An aspartate on a loop beside a set of leucine-bearing helices is the landmark of this site on a DUF1844 domain-containing protein from a Myxococcales bacterium. The binder is a nanobody, numbered sequentially along its chain. Every structure and binding effect here is computed, not measured.

Target: MTDQSKTKKSEGSSIDFSGFVLSLAQSAAIDLGDAPHKDTGKVERDLPQAKQTIDILHLLRAKTQGNLDGDETRLLDGLLYQLQISFVEAQQLKK

Starting nanobody: QVQLVESGGGSVQAGGSLRLSCAASGNTSRIYTMGWFRQGPGKEREGVASILLGFDYTYYTDSVKGRFTISQDNAKNTIYLQMNSLKPEDTAMYFCAGSRFFNYPLISESDAAYWGRGTQVTVSS

Folding the sequences together gives this model.
């Protein structure tokens, strides 16, 4: 029996909640200009889209209240925190 | 503008332990994931372990699970790889890598924006 004490020792199915929120966070980071688009290699900001993706992550946080394990909770909360900081920095670059 | 410097490699007999370090310097504010790759003799470079910086969120390739532990010291901009119960097949050049992506499970080679020069690990029978 595999011990799933939230240490991320093995992958679950082809997608799990952590992988899902990380893919969303990556999309937001690309739209914030923190990373290049993988298909073009170019850094292109789209702040409205980044905001929408961050809002989706907030919605997920709200809808999953009480249903996440400790690792999942720390991940989602940490990603939201980092992405908000990056969003503020990206807004300042417009100036 | 980012430099990754590995240390801690060396020679050890099978069953032994080594601890690798990778210190990051320069403009590291957009490195979201760091990890270790290795390249054994005649083999392609493969991902070994990854960690999301600022989190205790880690992933390991199957061949090292239970034996290797990746960790971080954010105050020092450094990650570590504790390698226990070493086997001859762990012999490889070990590379530190940094990614501007939130990588999970492992950093893919194409996502690694920054690389160290590598540190040799040799495990003898």
């Amino acid at each position: 029996m595999t011990d799933q004490s939230k240490t991320k020792k093995s992958e679950g199915s082809s997608i799990d909640f952590s992988g899902f929120v990380l893919s969303l966070a990556q999309s937001a980071a690309i739209d914030l200009g923190d990373a290049p688009h993988k298909d073009t290699g170019k850094v292109e900001r789209d702040l409205p889209q980044a905001k929408q993706t961050i809002d989706i992550l907030h919605l997920l946080r709200a809808k999953t209240q009480g249903n996440l394990d400790g690792d999942e909770t720390r991940l989602l909360d940490g990603l939201l925190y980092q992405l908000q900081i990056s969003f503020v920095e990206a807004q300042q670059l417009k100036k | 503008q980012v430099q990754l410097v590995e240390s801690g490699g060396g020679s050890v007999q099978a069953g032994g332990s080594l601890r690798l370090s990778c210190a990051a310097s320069g403009n590291t504010s957009r490195i979201y994931t760091m990890g270790w790759f290795r390249q054994g003799p005649g083999k392609e470079r493969e991902g070994v372990a990854s960690i999301l910086l600022g989190f205790d969120y880690t992933y390991y390739t199957d061949s090292v699970k239970g034996r290797f532990t990746i960790s971080q010291d954010n105050a020092k901009n450094t990650i570590y790889l504790q390698m226990n119960s070493l086997k001859p097949e762990d012999t490889a050049m070990y590379f530190c890598a940094g990614s501007r992506f939130f990588n999970y499970p492992l950093i893919s080679e194409s996502d690694a924006a920054y690389w160290g020069r590598g540190t040799q690990v040799t495990v003898s029978s």

That aspartate, target Asp34, initially meets Arg30 and Tyr32 of the binder's first recognition loop, CDR1. CDR2 sets Leu52, Phe55 and Tyr57 against the helices, while CDR3 contributes Arg100, Phe101, Phe102, Tyr104 and Asp111. Each mutant is built from and compared with the parent, the best design so far, and its edits persist only if it becomes the parent.

With Arg30→Ser/Tyr32→Arg/Phe101→Ser/Phe102→Leu, computed binding goes down sharply. No reliable pose emerges, but the likely costs are Arg30's salt bridges to target Asp34 and Glu89 and the packing of both CDR3 phenylalanines.

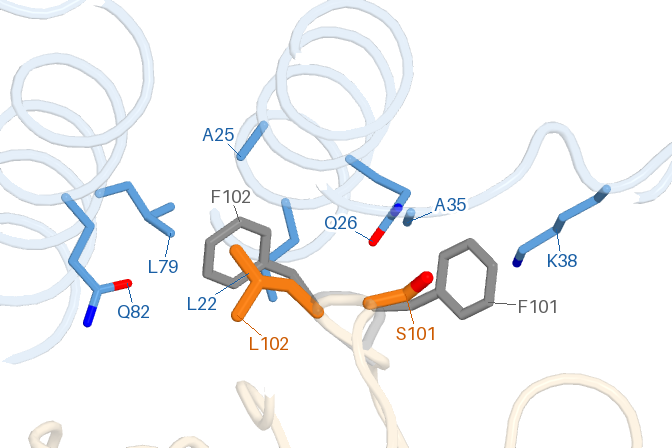
Phe101→Ser/Phe102→Leu on the parent's pose, with old side chains gray, new ones orange and target residues, including Gln26 and Leu79, blue. The close-ups each come from a single predicted structure, whose polar contacts are dashed; the description keeps to bonds found in a majority of the models.

Phe101→Gly/Phe102→Leu/Asn103→Gly/Tyr104→Leu is predicted to destabilize the complex greatly. The pose is uncertain. Rings that covered target Leu22, Ala25 and Ile30 are gone, and the glycines may also loosen CDR3.

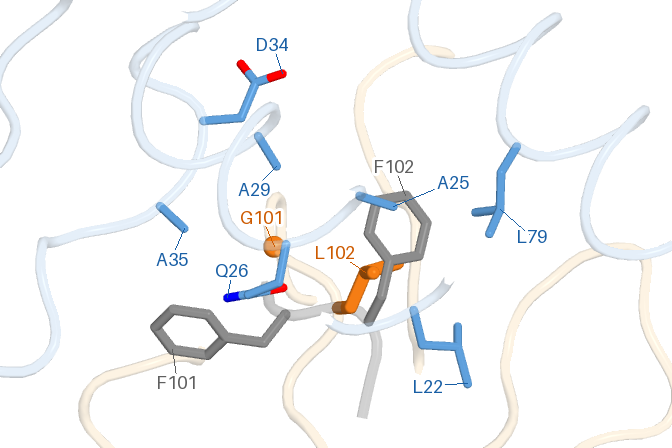
Phe101→Gly/Phe102→Leu near target Ala25, Gln26 and Leu79.

Computed binding goes down with Arg100→Tyr/Phe101→Pro. Tyrosine keeps arginine's contact with target Ala35 but lacks its hydrogen bond to the Asp34 backbone. In a shifted pose, proline rests only on target Asp34, abandoning phenylalanine's broad patch around Gln26, Ile30 and Lys38.

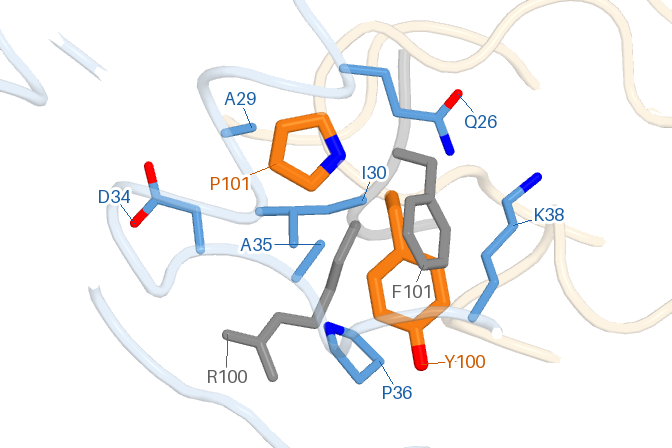
Arg100→Tyr/Phe101→Pro beside target Asp34, Ala35 and Pro36.

Arg100→Asp/Pro105→Leu sends computed binding far down. No dependable pose remains. The new carboxylate may repel target Asp34, and Pro105, though without a steady target contact, may have shaped CDR3.

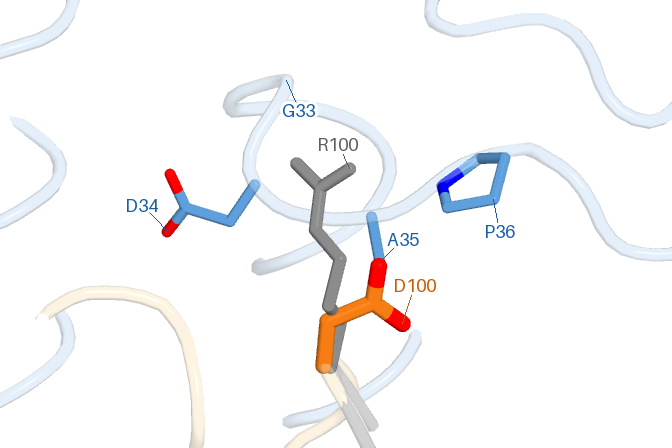
Arg100→Asp on the parent's pose, near target Asp34 and Ala35.

Tyr32→Lys/Phe55→Val/Phe102→Thr/Asp111→Glu is predicted to destabilize the complex. Binder positions 55 and 102 both let go of target Leu79, the salt bridge to target Lys38 disappears, and the pose shifts. A new backbone hydrogen bond from Thr102 to target Gln26 apparently cannot compensate.

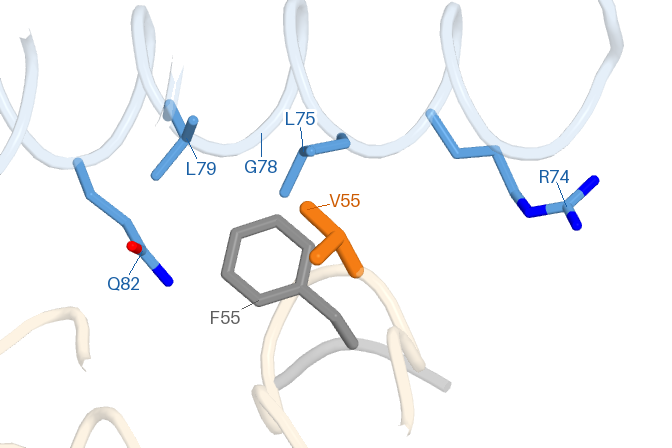
Phe55→Val with target Leu75, Gly78 and Leu79.

For Arg30→Tyr/Tyr32→Ser/Arg100→Asn/Tyr104→Ala, computed binding goes down. The mutant cannot be placed reliably, but it replaces every side chain that bonded to target Asp34 and removes a ring from target Gly19 and Leu22.

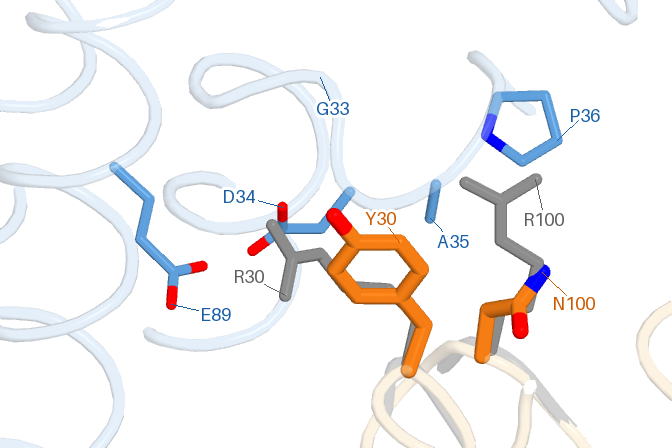
Arg30→Tyr/Arg100→Asn on the parent's pose, near target Asp34 and Glu89.

Arg30→Tyr/Phe101→Leu is predicted to destabilize the complex severely. With the pose unresolved, chemistry offers the clues: tyrosine cannot replace arginine's salt bridges, and leucine may cover the patch around target Ile30 less well than a flat ring.

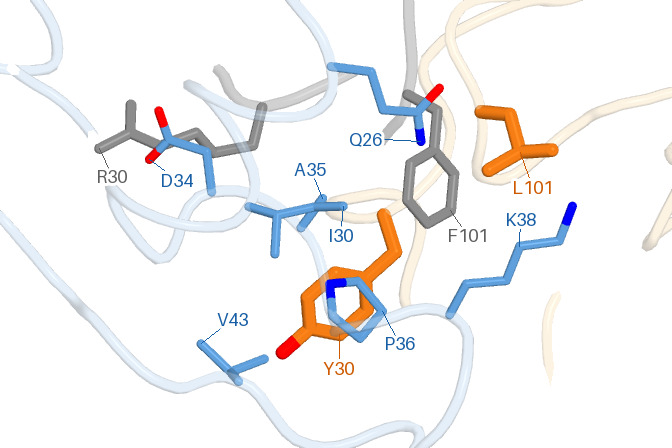
Arg30→Tyr/Phe101→Leu near target Ile30, Asp34 and Pro36.

With Tyr59→Asn/Phe101→Tyr, computed binding goes up, and this mutant becomes the parent. Tyr101 preserves phenylalanine's packing and adds a hydrogen bond to the backbone of target Pro36. That bond is the plausible cause, since binder position 59 has no steady contact before or after, although the edits are not tested separately.

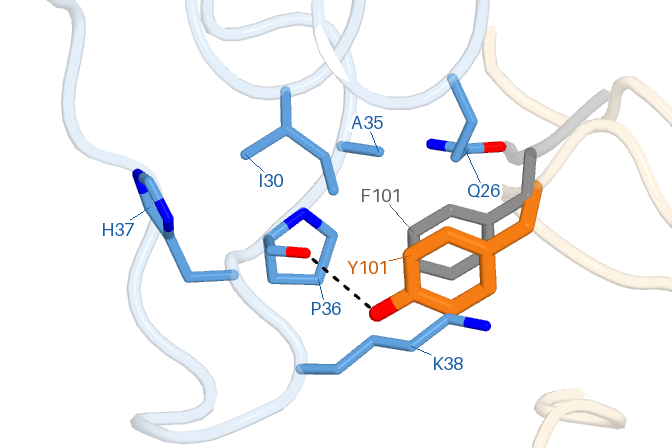
Phe101→Tyr among target Gln26, Ile30, Pro36 and Lys38.

Tyr101→Ala/Tyr104→Asn takes computed binding steeply down. No trustworthy pose is found. Alanine lacks both ring and hydroxyl, and asparagine probably cannot copy Tyr104, which in the parent lies on target Gly19 and Leu22 while hydrogen bonding to Asp16.

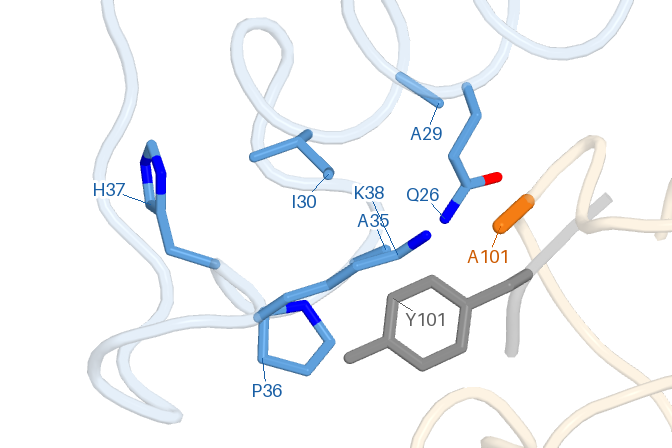
Tyr101→Ala with target Gln26, Ile30 and Pro36.

Tyr32→Arg/Tyr57→Asn is predicted to stabilize the complex, and both edits carry forward. Where the parent's Tyr32 simply leans on target Asp34, arginine forms a salt bridge and also hydrogen bonds to target Gln82 and Ser86. This presumably outweighs losing Tyr57's hydrogen bond to target Ser18 and most of its contact with Leu75. The same arginine appeared in an earlier losing mutant, so a combination's result need not hold for each edit.

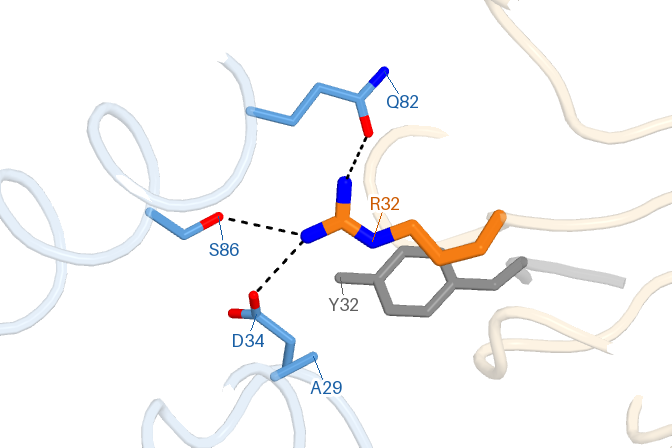
Tyr32→Arg beside target Asp34, Gln82 and Ser86.

Computed binding goes far down with Leu52→Asn/Leu53→Met/Phe55→Arg/Tyr101→Asp. The geometry is uncertain, but polar and charged groups probably suit target Leu22, Leu75, Leu79 and Ile30 poorly compared with the side chains they replace.

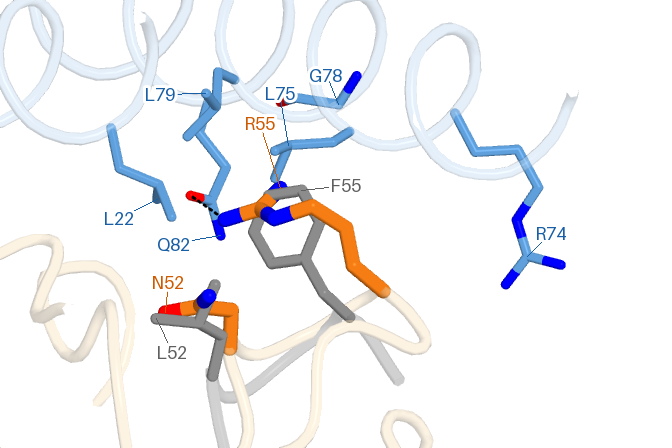
Leu52→Asn/Phe55→Arg near target Leu22, Leu75 and Leu79.

Phe55→Trp/Asp111→Ser is predicted to destabilize the complex strongly. Tryptophan touches the same residues as phenylalanine, but serine gives up the salt bridge to target Lys38, and binder Arg32 loses its hydrogen bonds to target Gln82 and Ser86. Extra bulk, lost charge or both could be responsible.

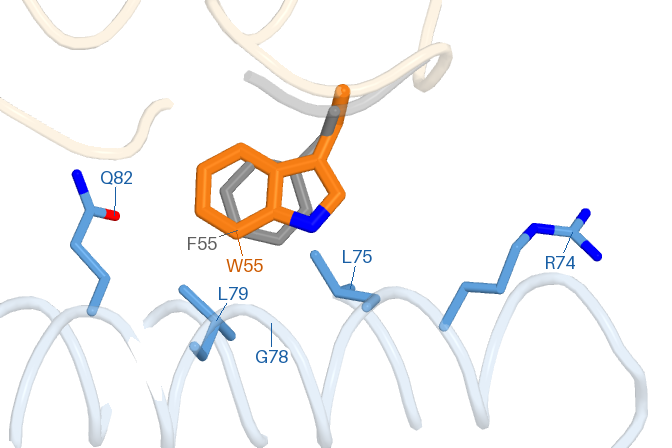
Phe55→Trp against target Leu75, Gly78, Leu79 and Gln82.

Arg30→Lys/Asn57→Ile/Phe102→Tyr/Leu106→Gly sends computed binding up and becomes the parent. Arg30 had come to lie near the like charge of target Arg45, whereas lysine forms salt bridges with target Asp34 and Glu89 and a hydrogen bond to Ser86. Ile57 restores packing against target Leu75. Tyr102 keeps the ring's contacts, adds a backbone hydrogen bond to target Gln26, and bonds to target Gln82, which binder Arg32 releases. Position 106 makes no steady contact, and no single edit can claim the gain.

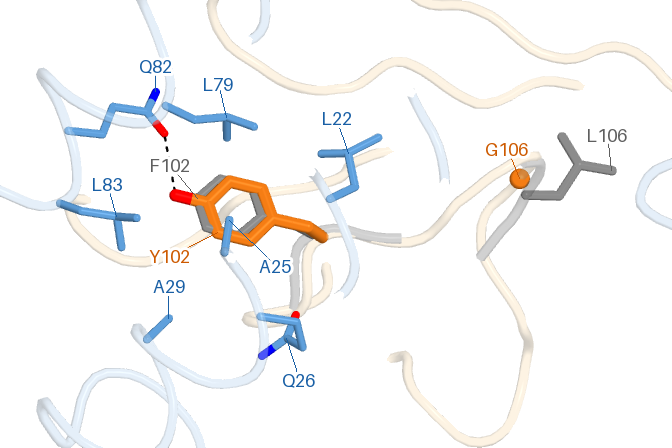
Phe102→Tyr/Leu106→Gly with target Leu22, Gln26, Leu79 and Gln82.

With Lys30→Ser/Tyr101→Ala/Tyr102→Leu/Ala113→Asp, computed binding goes down heavily. The binder adopts a different pose, in which Ser30 and Ala101 have no lasting contact and Leu102 retains only target Leu22. The larger side chains probably helped fix its orientation.

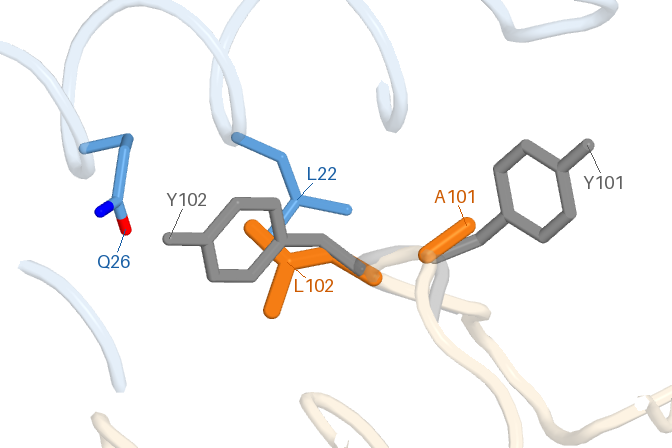
Tyr101→Ala/Tyr102→Leu near target Leu22 and Gln26, with the parent laid onto the mutant's pose.

Lys30→Met/Phe55→His/Arg100→Gly/Tyr101→Gly is predicted to destabilize the complex. Histidine keeps phenylalanine's contacts and adds a hydrogen bond to target Gln82, but methionine and the glycines merely graze the region around target Asp34. The pose shifts, and binder Tyr104 parts from target Asp16.

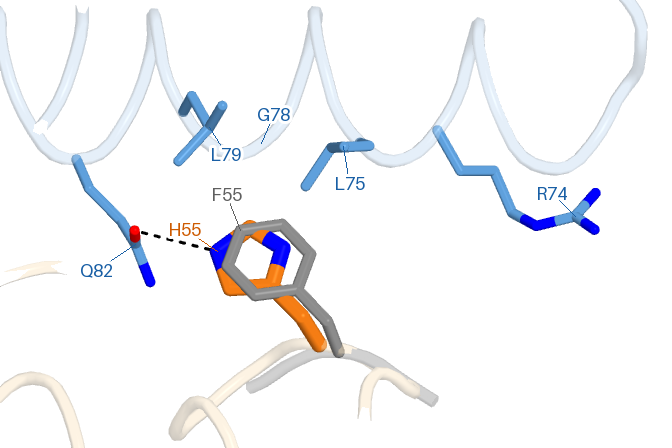
Phe55→His beside target Leu75, Leu79 and Gln82.

Computed binding goes down for Arg100→Val/Tyr101→Trp. Valine still contacts target Ala35, whereas tryptophan loses tyrosine's contact with that residue and its hydrogen bond to target Pro36. Fit seems to matter more than ring size.

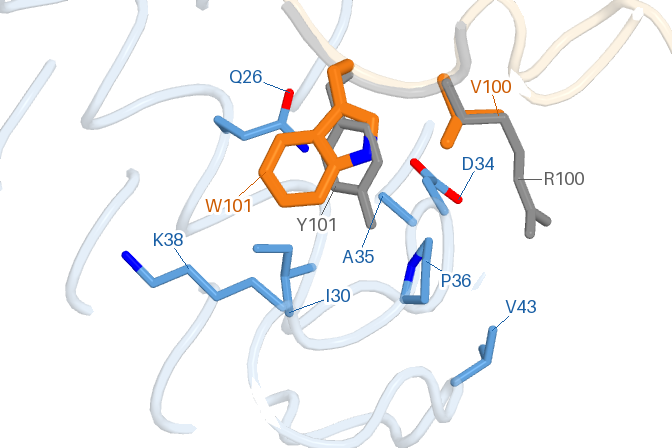
Arg100→Val/Tyr101→Trp among target Ile30, Ala35, Pro36 and Lys38.

Leu53→Phe/Phe55→Gly/Tyr102→His/Asp111→Glu is predicted to destabilize the complex greatly. Glu111 keeps the salt bridge here, and position 53 stays marginal. The likelier losses are at Gly55, which trades ring packing for a backbone hydrogen bond to target Arg74, and His102, which no longer reaches target Leu79 or Gln82.

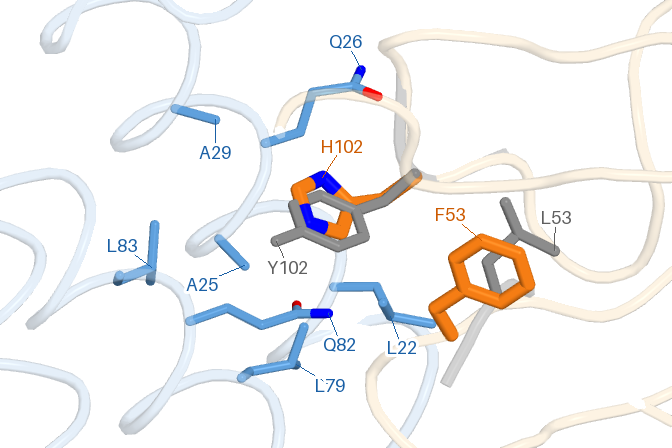
Leu53→Phe/Tyr102→His near target Gln26, Leu79 and Gln82.

Lys30→Gly/Asp56→Gly/Tyr101→Ala/Tyr104→Leu drives computed binding far down. No pose is convincing, plausibly because the links to target Asp34, Glu89, Pro36 and Asp16 made by the lysine and tyrosines are removed together.

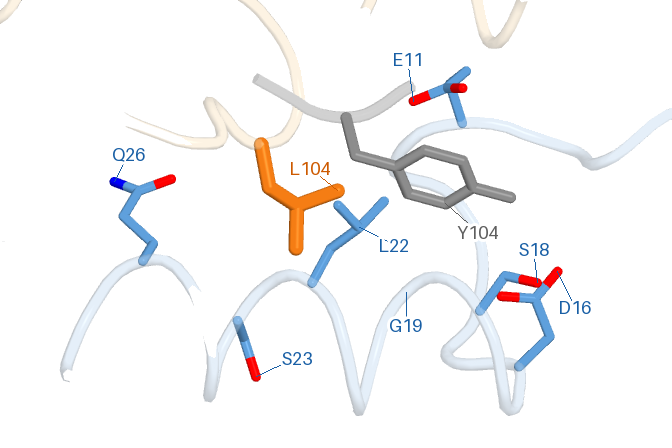
Tyr104→Leu with target Asp16, Gly19 and Leu22.

With Leu53→His/Arg100→His, computed binding is essentially unchanged, and the parent stays. His100 contacts target Ala35 as arginine did. His53 gains a backbone hydrogen bond to target Gln82, perhaps offset by binder Lys30 and Arg32 losing their bonds to target Ser86.

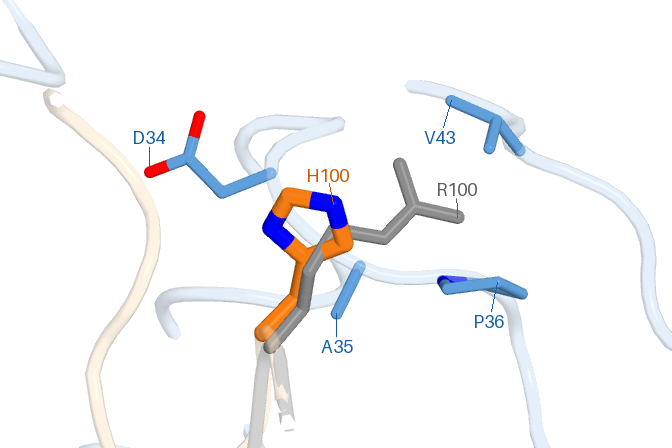
Arg100→His beside target Asp34, Ala35 and Pro36.

The best design overall carries Arg30→Lys/Tyr32→Arg/Tyr57→Ile/Tyr59→Asn/Phe101→Tyr/Phe102→Tyr/Leu106→Gly. Its computed binding is far above the starting nanobody's, and its interface is predicted with confidence.

Final nanobody: QVQLVESGGGSVQAGGSLRLSCAASGNTSKIRTMGWFRQGPGKEREGVASILLGFDITNYTDSVKGRFTISQDNAKNTIYLQMNSLKPEDTAMYFCAGSRYYNYPGISESDAAYWGRGTQVTVSS

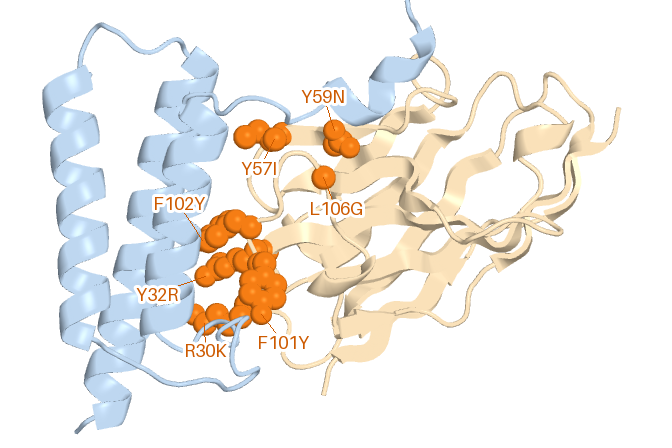
The whole final complex, with the target pale blue, the binder pale orange and side chains that differ from the start as orange spheres.

The predictions favor a binder with an aromatic CDR3 whose residues both pack and hydrogen bond. Tyr101 covers target Gln26, Ile30, Ala35 and Lys38 and bonds to Pro36. Tyr102 spans target Leu22 and Leu79 and bonds to Gln26 and Gln82. Tyr104 lies over target Gly19 and bonds to Asp16. In CDR2, nonpolar Leu52, Phe55 and Ile57 match the target's leucines. Opposite charges complete the interface: binder Lys30 and Arg32 face target Asp34, the lysine also reaching Glu89, and binder Asp111 pairs with target Lys38.

Binder positions 53 and 100 appear to tolerate histidine, and the edits at 59 and 106 may be passengers. Because every mutant combines edits, each preference is an inference. On that basis, the predictions favor keeping the rings at 55, 101, 102 and 104 and the charges at 30 and 111, and avoiding tryptophan at 55 or 101 and acidic side chains at 100 or 101, beside the target's Asp34 loop.